# Tuning a minibinder against a Bacteroidales phosphoglycerate mutase family protein

The starting design was a 64-residue minibinder that lay along a strand of its target, a phosphoglycerate mutase family protein from Bacteroidales, and tucked its tail among the target's loops. The structures and all effects on binding described here were computed, so they are plausible estimates and not measurements.

Target sequence: MITLYLARHGQTVENLSRIFQGHLPGTLTEEGKKQAMELGESLRDIALDAVVSSDLQRVVDTVQLAVGSRQLPWQQTTLLREIDWGPWTGLSVGSVDLSNPPAGVETRQMMYDRAGAFLDYLWQHYDGKRVLVVAHGQINRCLEARITGVPLKELRTVPLMKNAELHRYELIRE

Starting design: MIDLADGRRLRVRVEILRFPGVPGEILLRADIDPADPETARRFFAAHAELRGIDVNSPENDYEN

Predicted complex (target, then binder):
Amino acid sequence: MITLYLARHGQTVENLSRIFQGHLPGTLTEEGKKQAMELGESLRDIALDAVVSSDLQRVVDTVQLAVGSRQLPWQQTTLLREIDWGPWTGLSVGSVDLSNPPAGVETRQMMYDRAGAFLDYLWQHYDGKRVLVVAHGQINRCLEARITGVPLKELRTVPLMKNAELHRYELIRE
Amino acid sequence: MIDLADGRRLRVRVEILRFPGVPGEILLRADIDPADPETARRFFAAHAELRGIDVNSPENDYEN
């Protein structure tokens, strides 16, 4: 069994500005920092064995504010990065033709596969453990879809997690 | 599914935890069978309704 606590990073300036963040570091707003500290309060009495997170700064800052004082084993991985927006990175969402993504934008299939690779990693290294995973909106949607058996063509049925939202999963092999 | 190759069945229990400062603690709990798509659909539909999220909005594909 794996006990998975899945969270999304706190609000960023780029979230408010409707900018394609992707692999940008991002900057937590004052509300985003508050959300991260409140995430830490929700986790205070929850026993955890490790943290696994995206390596992007907005996630690193969220983890530090939430659980940094607990000094848990912490691994960062590029498998948990947000969708790579490629040439759209740093542009306003309203400034591009959404129907014609350029070459270099990460596809939904690539994200779905990357989420699968991360779940394989969890089973290899964290079976029998209680793990906090902190990442991003689109990758968390793919993780939840893979965990629950939602096929890629139905990905839109999985609600996008709000900034600093927290879900608990018990993954049981019987 | 990740573990279907070893002949074991994956079962999933999910709970929605909410932040302090949101009125009331809302705990949505479900048992999900990844081999039965209806179990996931019911859970995510309930989650979307509870949150007031329009899953059909194209904005959800570009939030990051």

The binder's first strand paired backbone to backbone with the target from L166 to E174. Binder residues I32, P34 and F44 gathered around target T148, with F44 also reaching V150, V158 and P159. In the tail, the binder's E59, D61 and E63 formed salt bridges with target arginines, while Y62 and N64 rested against target F20 and W85. Each candidate was made from, and compared with, the best design so far, called the parent.

Candidate 1. P34N, F44T, I53L and E63N together were expected to reduce affinity. In the binder's first helix, F44 had spanned target E144, T148, V150, V158 and P159, whereas threonine reached only V158 and P159. In the tail, N63 made a hydrogen bond to target R8 where E63 had made a salt bridge. Binder N34 still met target T148, and L53 lost an already faint contact. Less nonpolar burial and a missing charge pair were both plausible causes, but they could not be separated.

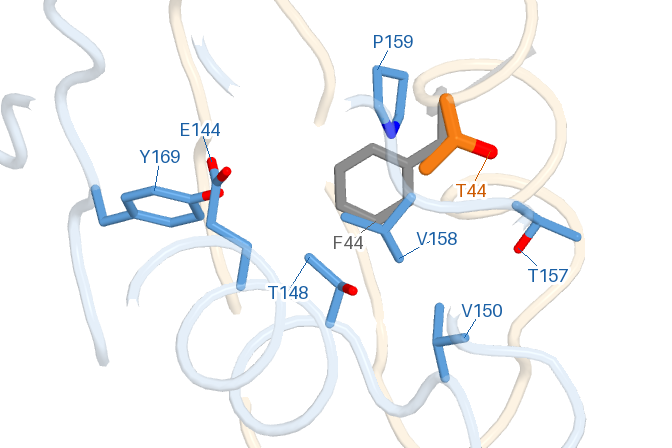
F44T beside target T148, V150, V158 and P159, with the old side chain in gray, the new one in orange and target residues in blue. Here and below, any dashes link polar atoms that lie close in one sampled model; the discussion ignores those that don't recur across predictions.

Candidate 2. N64Q, at the binder's last residue, was expected to leave affinity about the same. Glutamine kept the hydrogen bonds to target W85 and to the backbone of target I19, Q21 and G22, and its own backbone now bonded to target H9. The site apparently accepted the same amide on a longer side chain without rewarding it. The parent was retained.

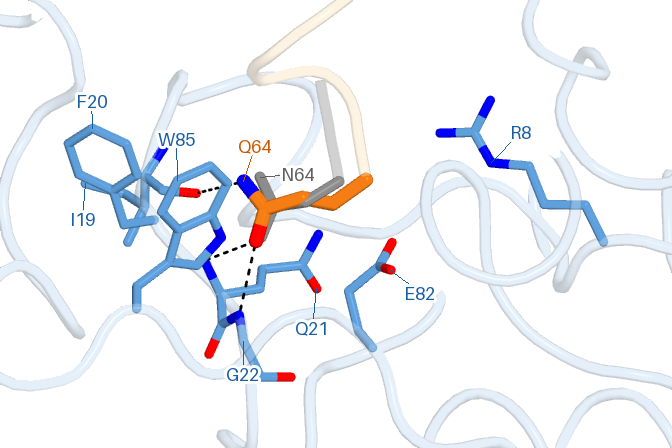
N64Q among target I19, F20, Q21, G22, E82 and W85.

Candidate 3. With I32E, in the binder's second strand, affinity was expected to fall sharply. Isoleucine had rested against target T148, but glutamate found no lasting partner. Binder P34 also left T148 and binder F19 left target E165, while the binder's first residues picked up new contacts. A charge probably fitted badly at this largely nonpolar patch and unsettled the way the whole binder sat.

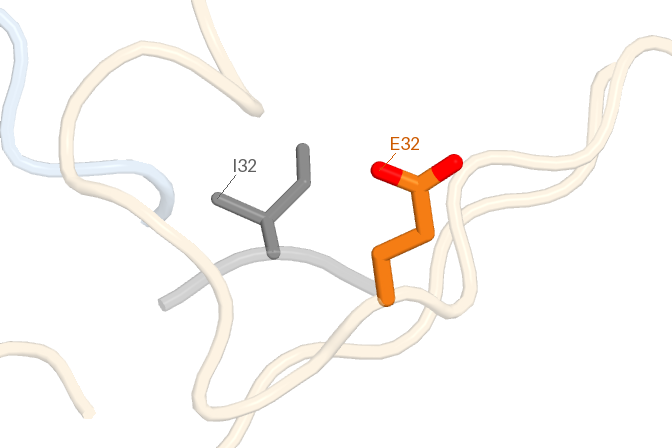
I32E, with the old binder laid onto the new pose and no target residue near enough to draw.

Candidate 4. The pair R8E and Y62K was expected to enhance affinity. Binder R8, in the loop before the first strand, had put a positive charge near target R173. Glutamate removed that repulsion and lay against R173. In the binder's second helix, K62 gave up tyrosine's contacts with target F20 and W85, kept L98 and added V93, though it came near the like charge of target R18. Charge relief at position 8 seemed the likelier benefit, although neither mutation was tried alone. This candidate became the parent.

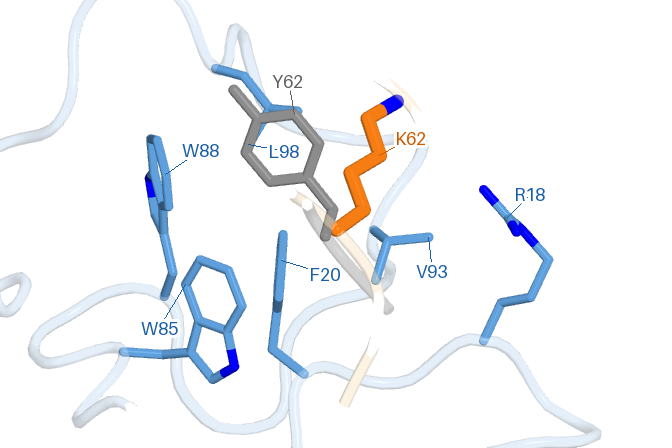
Y62K near target R18, F20, W85, V93 and L98.

Candidate 5. L4Q, in the binder's opening loop, made no appreciable difference to predicted affinity. Leucine had touched target R173, while glutamine held no consistent contact. The leucine's contribution was presumably minor, and the parent stood.

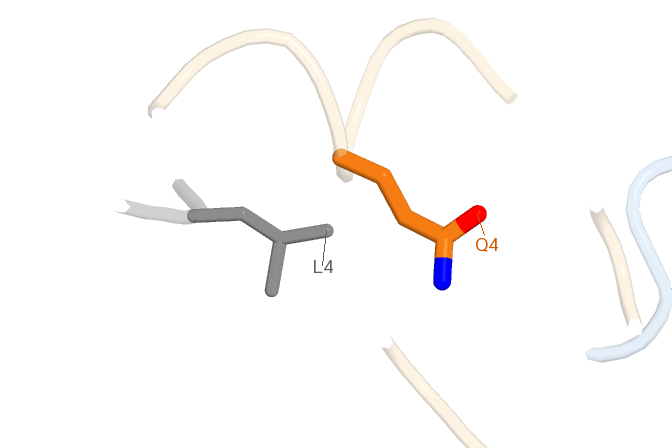
L4Q, with the old binder superimposed on the new pose and no target residue within drawing range.

Candidate 6. E8L was expected to reduce affinity. Leucine still lay against target R173 but offered it no opposite charge. Binder L4 also lost R173, and binder P20 lost target K162 and A164. This single mutation suggested that the acid at position 8 did more than take the place of a repelling arginine, since a neutral side chain could not match it. E8 stayed.

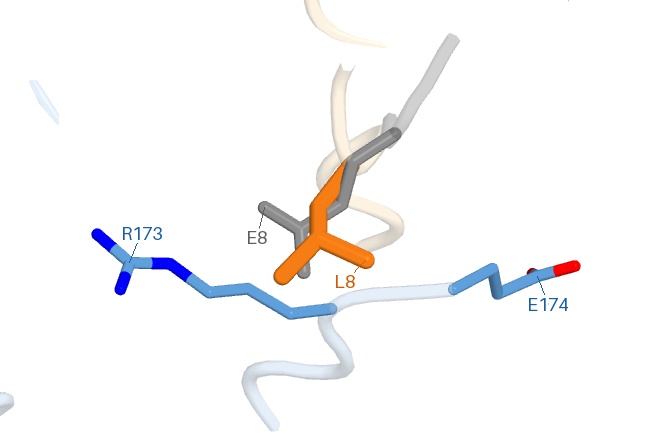
E8L next to target R173 and E174.

Candidate 7. Combining M1N, R9G, R51F and N64Y left expected affinity roughly level. Binder G9 lost the backbone pairing with target E174, and F51 let go of target L160 and K162. Y64 bonded to the target only through its backbone, while position 1 had hardly been involved to begin with. Binder N60, meanwhile, gained hydrogen bonds to target R141, R156 and L160, which may have offset the losses. None of the mutations was kept.

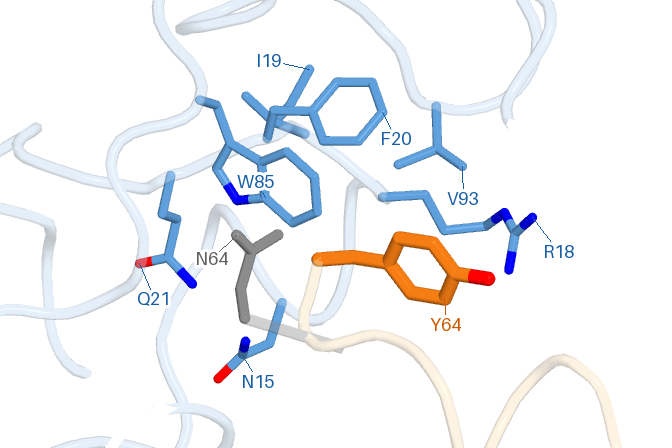
N64Y among target N15, I19, F20, Q21 and W85.

Candidate 8. I32V with I53E was expected neither to enhance nor to reduce affinity. Valine preserved the contact with target T148 that glutamate had lost, consistent with a need for a nonpolar side chain at binder position 32. In the loop after the first helix, position 53 traded its contact with target P159 for a salt bridge to target K162, while binder P20 lost its bond to that lysine. The exchange looked even, and the parent remained.

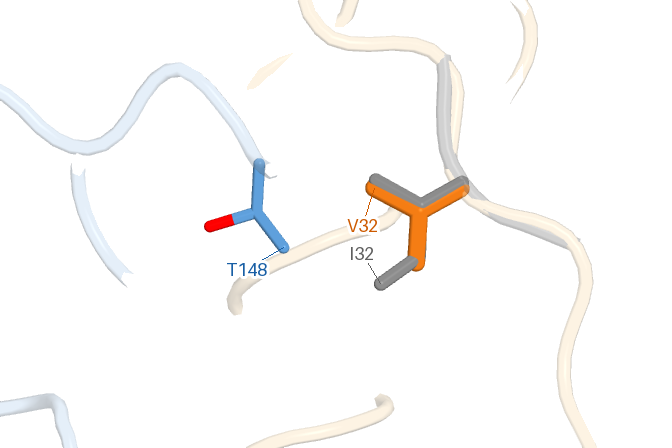
I32V against target T148.

Candidate 9. F19I, just past the binder's first strand, was expected to enhance affinity. Phenylalanine had touched target K162 and E165, whereas isoleucine touched only E165, and binder R51 gained a salt bridge to that glutamate. The smaller side chain may have let its neighbours settle more comfortably, although the contacts gave no firm explanation. I19 was carried forward in the new parent.

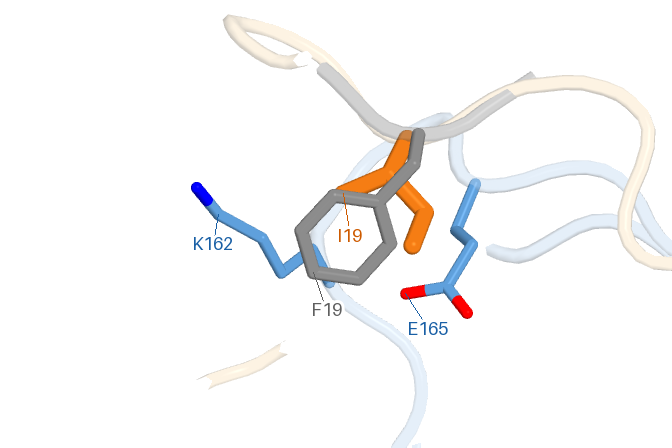
F19I beside target K162 and E165.

Candidate 10. For R18K, at the end of the binder's first strand, predicted affinity was essentially unchanged. Arginine had formed a salt bridge with target E38, touched L39 and hydrogen bonded to the backbone of A164. Lysine kept only a plain contact with E38 and the backbone pairing with target L166. The arginine's extra interactions apparently counted for little, but with nothing gained it stayed.

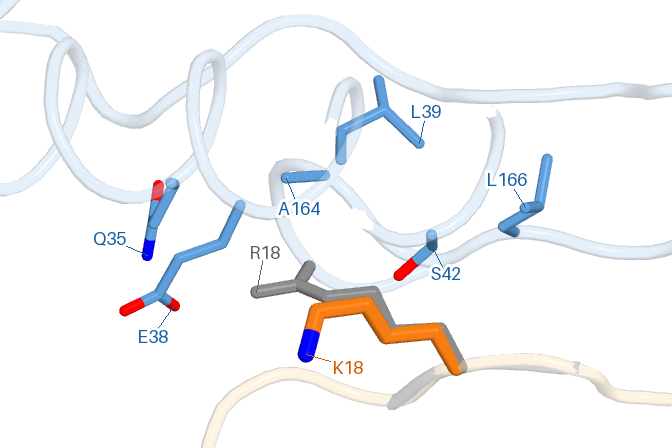
Binder R18K near target E38, L39, A164 and L166.

Candidate 11. R18K together with E59D was also expected to have little effect on affinity. This time binder K18 retained only its backbone pairing with target L166. In the second helix, the shorter D59 lost the salt bridge to the target's own R18 and merely grazed it. Neither charge pair seemed essential, perhaps because water competes well for such groups. The parent was unchanged.

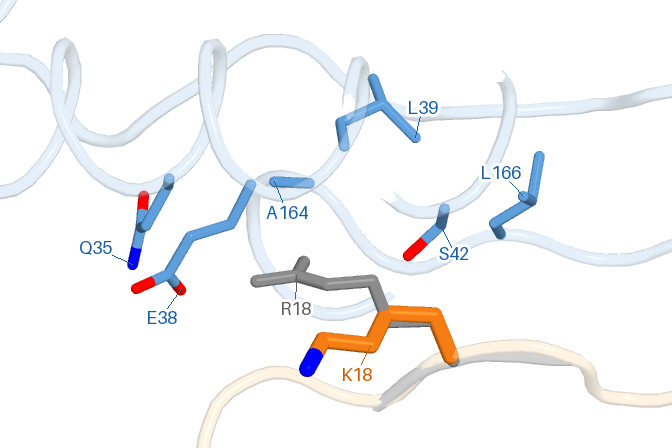
Binder R18K in candidate 11, with target Q35, E38, L39, S42, A164 and L166.

Candidate 12. E15Y, I16Y, I19Y and D61W were expected to reduce affinity greatly. The tyrosines stayed in touch with target R168, H167 and E165 respectively, though position 15 lost its salt bridge to R168. Tryptophan at binder position 61 gave up the salt bridges to target R141 and R156 and simply leaned on R156. Removing an acid from between these arginines was a likely cost, but the combined bulk of the new rings could also have mattered.

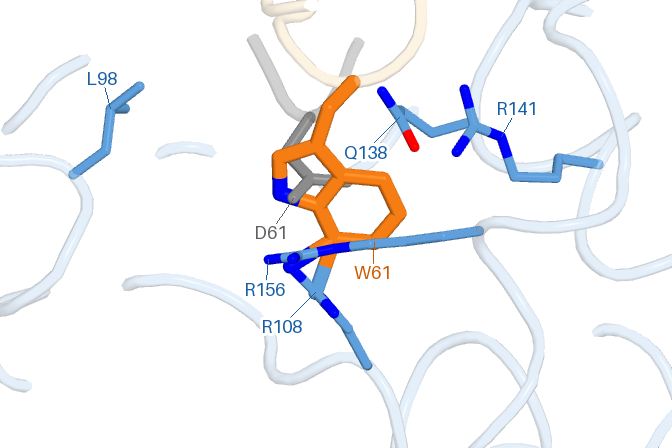
D61W among target R108, Q138, R141 and R156.

Candidate 13. R9L, at the start of the binder's first strand, was predicted to be neutral for affinity. Both residues paired with target E174 through the backbone, which probably explained why the side chain mattered so little. The mutation was not carried forward.

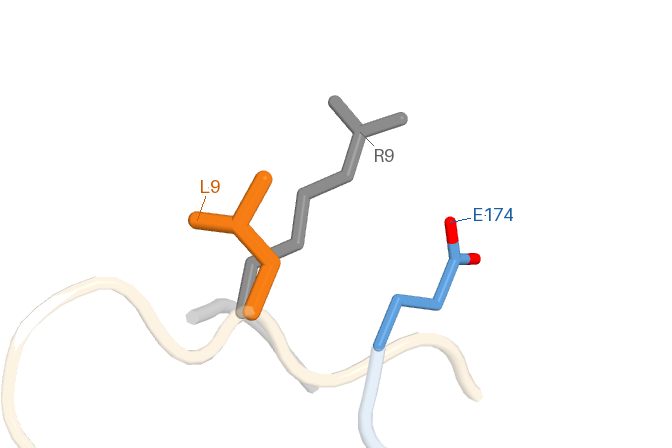
R9L alongside target E174.

Candidate 14. Reduced affinity was expected from R18P, A48R, P58L and D61P. Proline has no backbone NH to donate, and binder P18 lost the strand pairing with target L166, which lysine had preserved, along with the contacts to E38. Binder P61 exchanged the salt bridges to target R141 and R156 for contacts with W85 and L98. Binder R48 reached target T157 and P159, and L58 reached target R156, but these additions evidently fell short. Either proline could have been responsible.

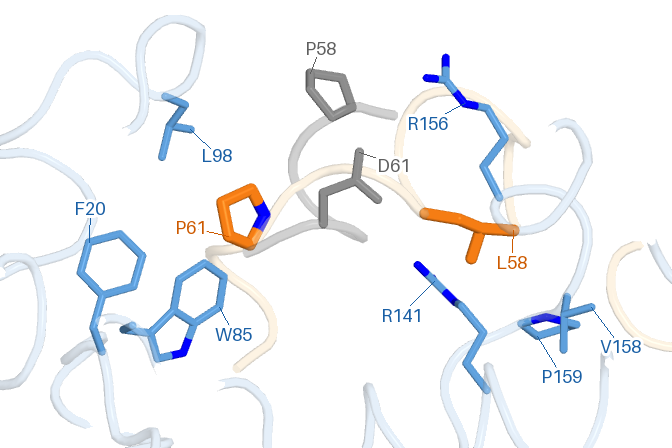
D61P and P58L near target W85, L98, R141 and R156.

Candidate 15. L4P, R51A, P58E and K62Y were together expected to enhance affinity. The restored binder Y62 lay against target W85 and L98, and E58 also settled on L98. Binder P4 lost target R173, and A51 shed arginine's bonds to target L160 and E165, but binder A48 and V55 gained target P159 and I53 gained K162. Closer packing, or less positive charge near target K162 and R18, may have helped. No single mutation could take the credit, particularly as position 62 had now changed in both directions in improved candidates. This became the parent.

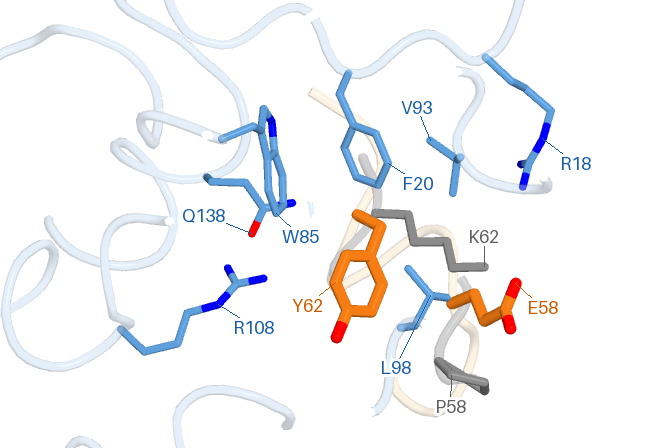
K62Y and P58E near target R18, F20, W85, V93 and L98.

Candidate 16. E15W with N60D was expected to keep affinity about where it was. Binder W15 held the backbone pairing with target R168 and replaced the salt bridge with contacts along R168 and E170. Binder D60 lost asparagine's hydrogen bonds to the backbone of target R156, V158 and L160, as expected of a side chain with no donor. The contacts did not show why that cost so little. Tolerance of a large ring at position 15 did hint that candidate 12 had suffered mainly from its other mutations. The parent was kept.

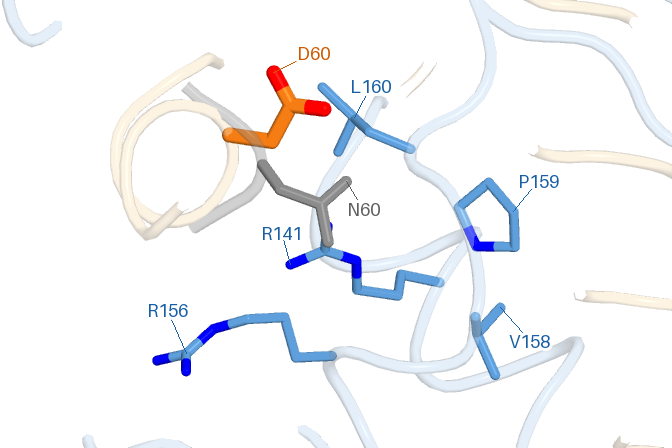
N60D beside target R141, R156, V158, P159 and L160.

The best design overall was candidate 15, with a confidently modelled interface and a predicted affinity far better than that of the start. It carried L4P, R8E, F19I, R51A and P58E, with position 62 back at its original tyrosine.

Final design: MIDPADGERLRVRVEILRIPGVPGEILLRADIDPADPETARRFFAAHAELAGIDVNSEENDYEN

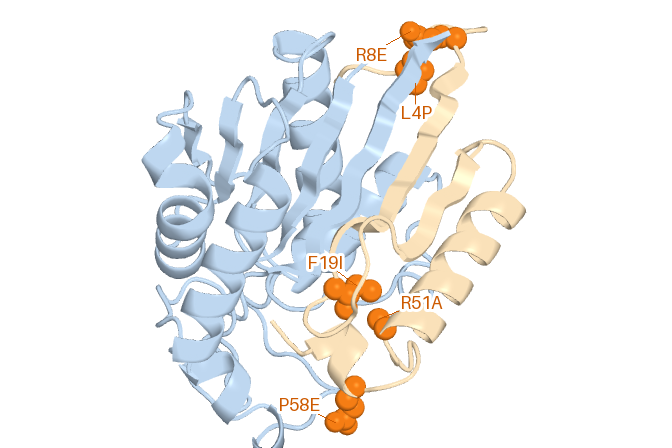
The final complex, with the target in pale blue, the binder in pale orange and side chains that differ from the start as orange spheres.

For this target, the predictions favored a binder whose first strand paired along target L166 to E174, with nonpolar L10, V12, V14, I16 and L17 lying against it. Side chains at binder positions 9, 15 and 18 could vary while that pairing held. At the ends of the strand, the preference was for an acid at position 8, which formed a salt bridge with target R173 in the final design, and for isoleucine over phenylalanine at 19.

Around target T148 and P159, the favored designs had a branched nonpolar residue at binder position 32 and a large hydrophobic one at 44. Their tails kept the acids D61, facing target R141 and R156, and E63, facing target R8, although the evidence for positions 44, 61 and 63 came only from combined mutations. Binder positions 59, 60, 62 and 64 appeared more forgiving. The predictions argued most clearly against a negative charge at binder position 32 and against losing the acid at 8, and more tentatively against shrinking F44, removing D61 or E63, or putting proline in the paired strand.